Refining a minibinder against a Vagococcus TIGR00153 family protein

The target was a TIGR00153 family protein from Vagococcus: MARKKEFNYFDALTQLASKGYEAARVLEDIILNYNYETIAARAKEIHVIENEGDELVHTIMDELNRSFITPIDREDIVAITEDLDDILDDINSLPYLFDSYLIKELRPKTEMISHYILEATESVCVVTKEFSKFKNSTTLGTMIAQVNDIEERTDDLYRSLIKELFTHETDPLEVIKWKSVYERFERIINATEKTADNLAGLVIKNT

The starting minibinder was: SRESRELQDAVLEIVDELPDELSDWLYRAPDDADPAAAYEALKRHLTPEQYEIFVRYFRREGLFPDLIQ

Backbone model:
Amino acid sequence: MARKKEFNYFDALTQLASKGYEAARVLEDIILNYNYETIAARAKEIHVIENEGDELVHTIMDELNRSFITPIDREDIVAITEDLDDILDDINSLPYLFDSYLIKELRPKTEMISHYILEATESVCVVTKEFSKFKNSTTLGTMIAQVNDIEERTDDLYRSLIKELFTHETDPLEVIKWKSVYERFERIINATEKTADNLAGLVIKNT
Amino acid sequence: SRESRELQDAVLEIVDELPDELSDWLYRAPDDADPAAAYEALKRHLTPEQYEIFVRYFRREGLFPDLIQ
């Protein structure tokens, strides 16, 4: 049998989701061991992972341009690829903010948000991998609910941290910096929830 | 939908049994391929029932509108 193997879109999507989780692991390490003097070098670590994700995106899109046959609608493959890439891009942007805004020390509970991001990106990897089973998955609904639960908890923490910032911080420059940082954290979590919800919709469409 | 998924699966099963030259074209058309000639070669390899399955798929995907009609 000399048949050329077709491209596996589901494996490629899972690999892309794994880059988001890999970046989130580095981000949590950066936050738990925060050192402003090394942040520019640590941001490059995440940027390498983001470049690997960009290569996966390019590969998926190149295959779509060359194929008449796909396992699901090509526009849905494009949309999920973009969702997964957005998670990775948003994570990649955060160490840059720490560097650019001269964040010398992290505010309390920043490590809690970073852990939520780690959990959410891991759950997105699991959802993305399980997605290829469509109707045959008995656990996908639970996995999606887990991402949504993490988003709810992060949103509650975010609102609490914003209120604490505006209540007690007297330096307006610090307020500007940390409002932006907290908003970026929440943006990352929202991207994970969007991805999980869109995958749930695609299961319904393909069932 | 179930019917949409079933159409996709039916097409994939037929492609799996096609000669490598035709399945390779469907998965990864060369830049310089003549789509009309390749389409006619595909049509000649399909039973009337299989061809109807492919026509339904191509119409759903917006592929080959001039060659189907």

All structures and binding outcomes here were predicted from models, not measured.

The first variant combined S4Y, L12E and W25F. Binder S4 had no steady contact, while L12 rested on target I69 and W25 on target F68. Against the starting design, predicted binding was equivalent, so nothing was kept. Y4 hydrogen-bonded to target D73 and packed against D73 and K205, and F25 stayed on F68. E12 only grazed the target, leaving binder V15 to pack on I69. Gains and losses may have cancelled.

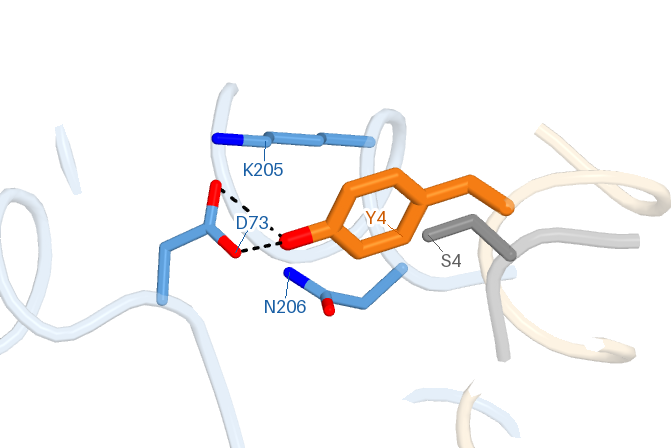
S4Y near target D73, K205 and N206, with the old side chain gray, the new one orange and target residues blue. Only one of the repeated predictions is pictured each time, with dashes for its possible hydrogen bonds; a bond that most other predictions lack is treated as absent in the text.

Next came L12P, A29E and L63E. Binder L12 touched target I69, A29 and L63 touched target F68, and A29 shared a backbone hydrogen bond with target R66. The bottom line was poorer predicted binding. No reliable pose emerged, but proline may have disrupted the first helix, and glutamates would be poor neighbors for an aromatic ring.

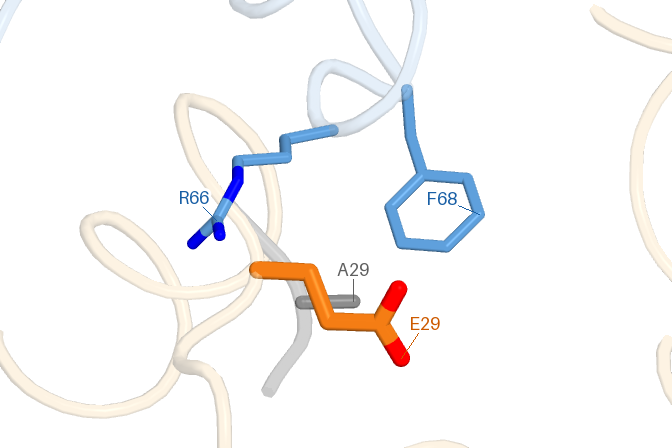
A29E beside target R66 and F68.

Q8N was then paired with L12E, which again removed the leucine on target I69. Binder Q8 had hydrogen-bonded to the target's T70 backbone and leaned on P71. This variant looked like a worse binder than the incumbent in the model. Its placement was uncertain, though the shorter asparagine might not reach T70.

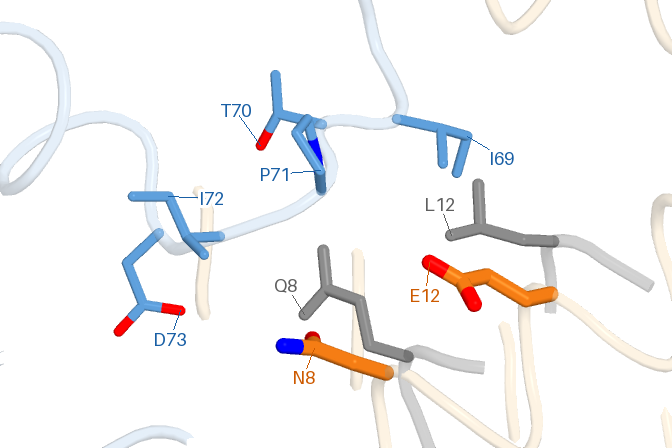
Q8N and L12E along target residues I69 to D73.

V11I, D16F and F64A replaced binder residues that contacted target I69, R3 and F68, respectively. For the binder carrying them, predicted association was disfavored relative to the incumbent. Without a dependable structure, the cause stayed open. Losing an acid near R3 or an aromatic ring beside F68 could each have mattered.

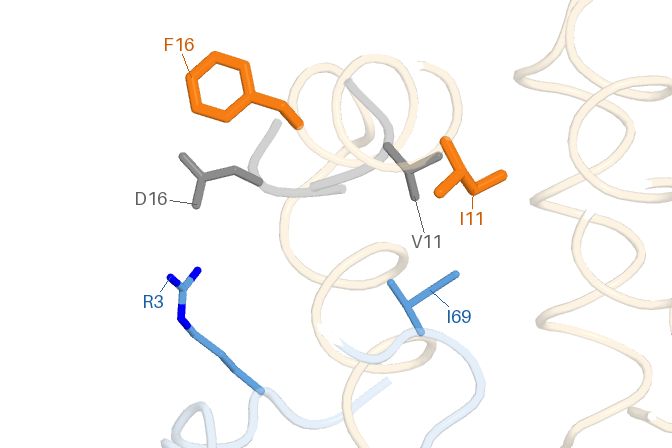
V11I and D16F with target R3 and I69.

Another variant joined Q8N to L12F, altering the hydrogen bond to target T70 and the packing on P71 and I69. Compared with the incumbent, predicted binding was weaker, and the pose was unresolved. Q8N had now fared poorly with two very different partners, which cast suspicion on it without isolating it.

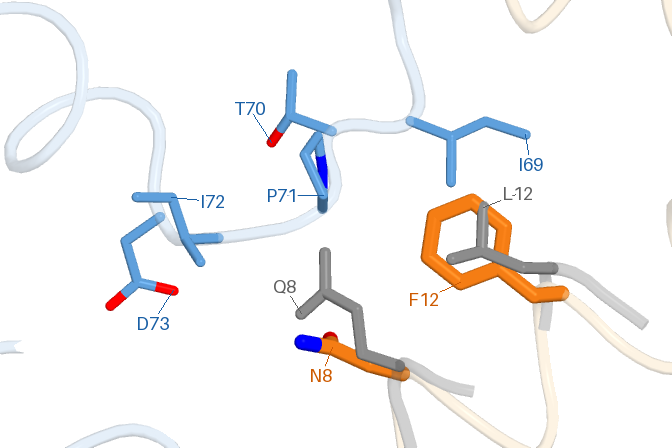
L12F and Q8N near target residues I69 to D73.

Y57P and F64I followed. Binder Y57, in the fourth helix, packed on target I69 and hydrogen-bonded to the T70 backbone, while F64 lay against target F68. The verdict was much poorer predicted binding, with no trustworthy pose. Proline could supply neither the ring nor the hydroxyl of tyrosine, and it probably strained the helix too.

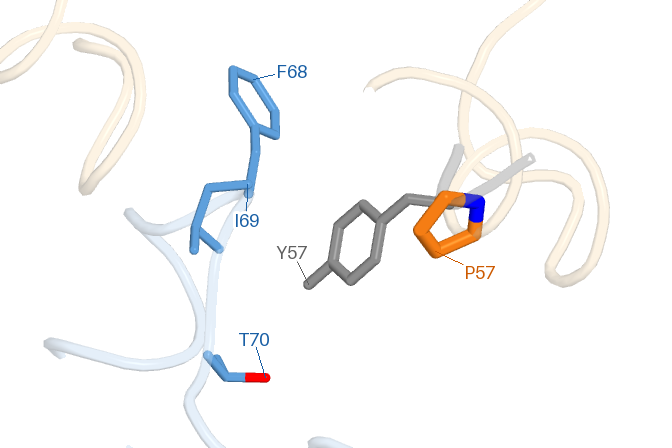
Y57P, laid onto the earlier design's pose, with target F68, I69 and T70.

S4Y and L12E were then tried by themselves, replacing the unengaged serine and the leucine on target I69. The variant was predicted to bind better and became the incumbent. Y4 again hydrogen-bonded to target D73 and packed on D73 and K205, while binder V15 covered I69 and binder S1 gained a backbone bond to target I204. Since E12 scarcely reached the target, tyrosine's length and hydroxyl were the likelier source of the gain. Comparison with the first variant suggested that W25F had carried a cost there.

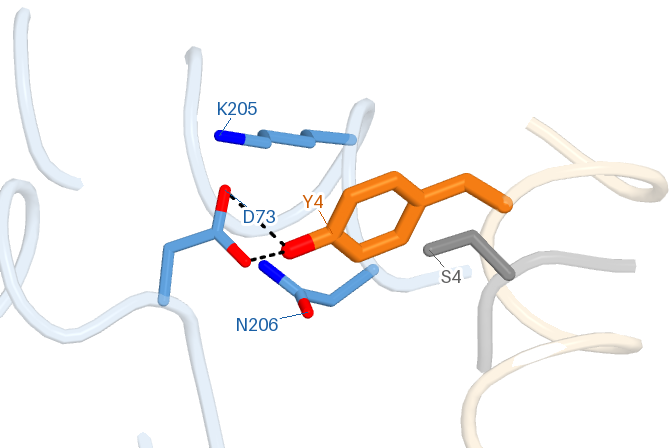
S4Y with target D73, K205 and N206.

Y4D and L63Q replaced that tyrosine on target D73 and K205, along with a leucine that now touched target F68 and R74. Association was predicted to be less favorable than for the incumbent. The complex could not be modelled reliably. Aspartate might repel D73, and glutamine would offer F68 a less hydrophobic surface.

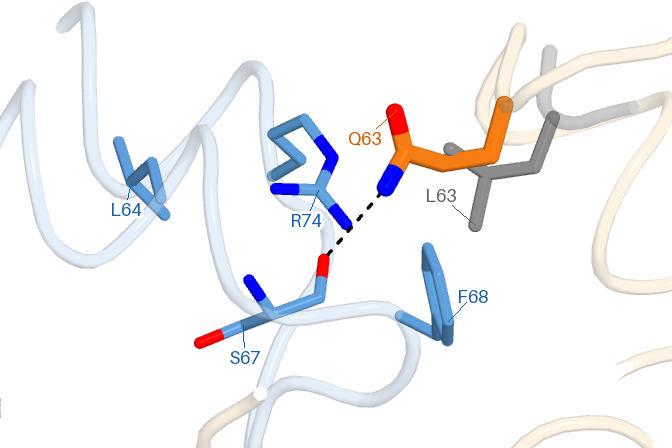
L63Q among target L64, S67, F68 and R74.

W25F returned alongside E61N. Binder W25 packed on target F68. Binder E61 hydrogen-bonded to the target's R74 backbone but also pressed against the negatively charged D73. Relative to the incumbent, predicted binding was stronger, and both replacements were kept. F25 remained on F68, and N61 preserved the bond to R74 without the charge. Because W25F had not helped earlier, relief of repulsion was the more plausible explanation.

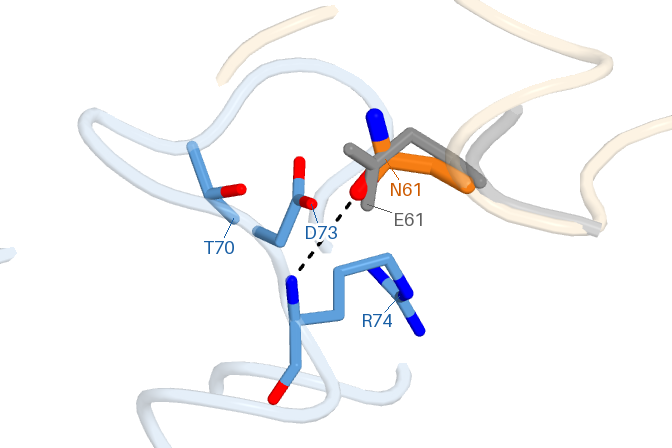
E61N beside target T70, D73 and R74.

D31P, K43R and L46V came next. Binder D31, in a loop, formed a salt bridge with target R66, whereas K43 and L46 had no stable target contacts. The result was improved predicted binding, and all three were carried forward. P31 packed against R66 and binder P35 reached target F68, although binder D20 and S23 lost their links to target R3. Proline may have steadied the loop, but R43 and V46, still without steady contacts, could have acted through the fold.

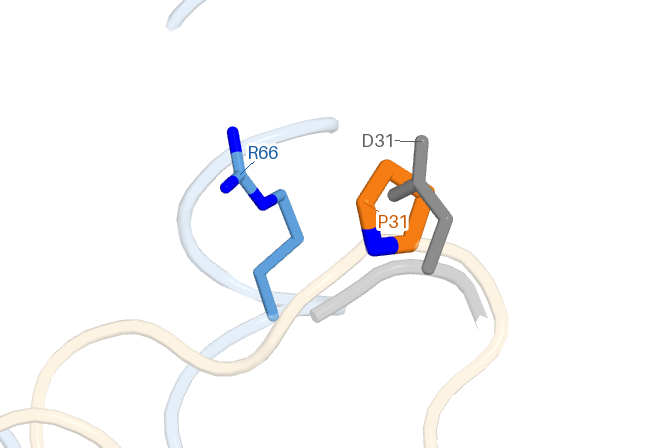
D31P next to target R66.

The next variant carried E17A, P35Y and Y39F. Binder E17 made no lasting contact, while P35 and Y39, in the third helix, both touched target F68. It came out as a worse predicted binder than the incumbent. Both new rings met F68, but binder P31 lost target R66 and binder L63 left F68. The bulkier residue at 35 may have displaced its neighbors.

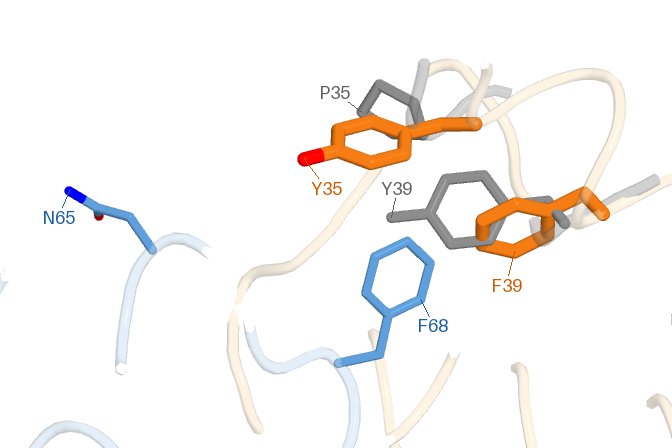
P35Y and Y39F with target N65 and F68.

P35Y and Y39F, at the same contacts with target F68, were then combined with F54M, whose phenylalanine only brushed target I69. Modelled association was disfavored relative to the incumbent. M54 remained marginal, and Y35 packed on F68 while F39 lost steady contact. Binder P31 again came away from target R66, and A29 lost a hydrogen bond to it, consistent with crowding near that loop.

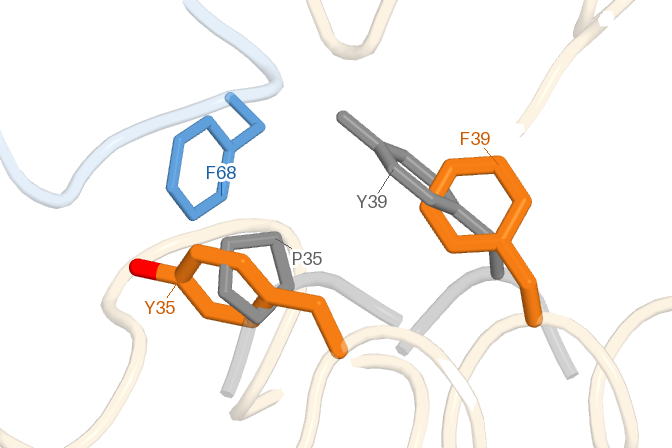
P35Y and Y39F around target F68.

Y39F and F54M were next joined by L63V. Binder Y39 and L63 packed on target F68, and F54 lightly touched I69. Against the incumbent, predicted binding was stronger, and this variant took its place. F39 and V63 both packed on F68, M54 stayed peripheral, and binder N61 added hydrogen bonds to target T70 and R74. The smaller valine may have let the neighboring N61 settle closer. The result also pointed to P35Y as the likely liability in the preceding two variants.

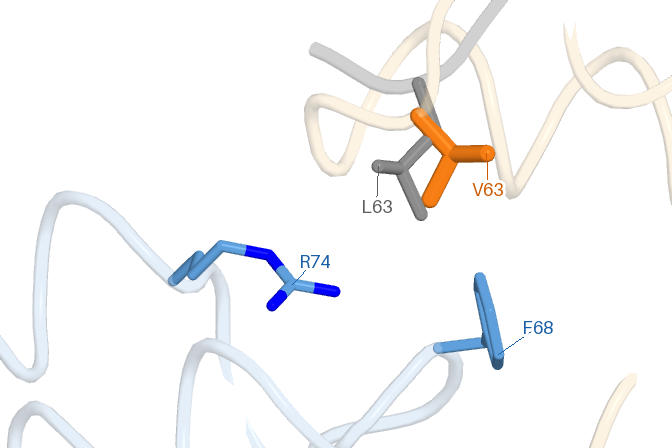
L63V near target F68 and R74.

S1G was paired with Y57F. Binder S1 made backbone hydrogen bonds to target I204 and K205, and Y57 packed on target I69 while bonding to the T70 backbone. The bottom line was far poorer predicted binding. G1 kept only the K205 bond. F57 still touched I69 but lacked the hydroxyl for T70, and binder N61 lost its bonds to T70 and R74. That hydroxyl may have organized the polar network, although glycine's flexibility could also have contributed.

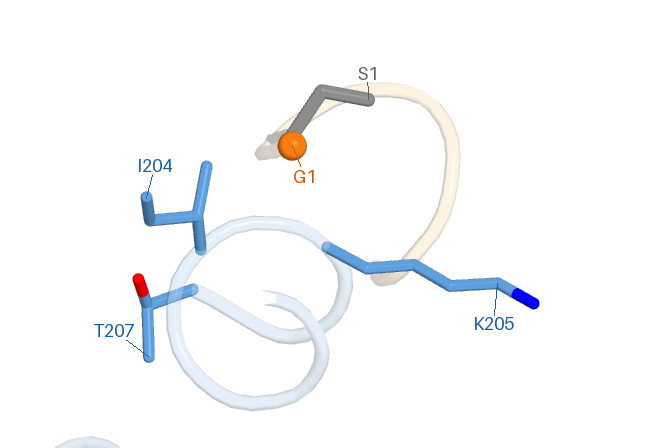
S1G with target I204, K205 and T207.

R5L, F25Y and Y27S were tested together. Binder R5 hydrogen-bonded to the target's P71 backbone and packed on F134 and N206. Binder F25 lay on target F68, and Y27 spanned target R3, E6 and I69, with a backbone bond to S67. The variant was predicted to be a much worse binder than the incumbent. Y25 stayed on F68, but L5 lost P71 and F134, and S27 lost R3 and I69. Binder S1 and Y4 also lost their previous hydrogen bonds. The shortened side chains at 5 and 27 probably removed supports for the interface.

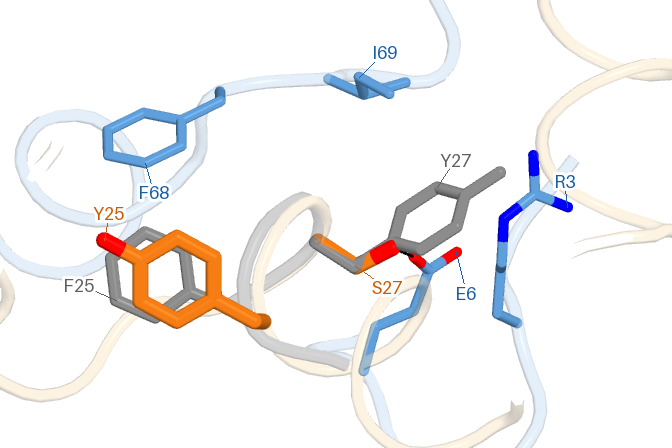
Y27S and F25Y with target R3, E6, F68 and I69.

The best design carried S4Y, L12E, W25F, D31P, Y39F, K43R, L46V, F54M, E61N and L63V. It had a confidently modelled interface and was predicted to bind far better than the start: SREYRELQDAVEEIVDELPDELSDFLYRAPPDADPAAAFEALRRHVTPEQYEIMVRYFRRNGVFPDLIQ

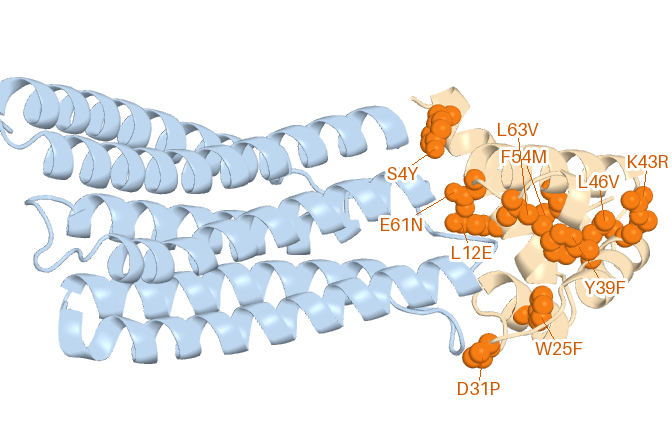
The final complex, with the target pale blue, the binder pale orange and side chains that differ from the start as orange spheres.

Overall, the predictions favored a binder that enclosed the target's F68 and I69 loop in hydrophobic side chains. Binder F25, L26, F39, F58 and V63 surrounded F68, while V11, V15, L26, Y27 and Y57 covered I69. Backbone hydrogen bonds from binder residues 26, 27 and 29 held the target's R66 to I69 stretch, and compact prolines suited positions 31 and 35.

Around that core, the models favored polar groups with enough reach: binder Q8 and Y57 for the target's T70 backbone, R5 for P71, Y4 and R60 for D73, and a neutral N61 for T70 and R74. Although the replacements were tested in groups, the predictions argued against acids facing D73, polar residues at 63, bulk at 35, proline at helical positions 12 and 57, shorter side chains at 5, 8 and 27, and loss of the Y57 hydroxyl.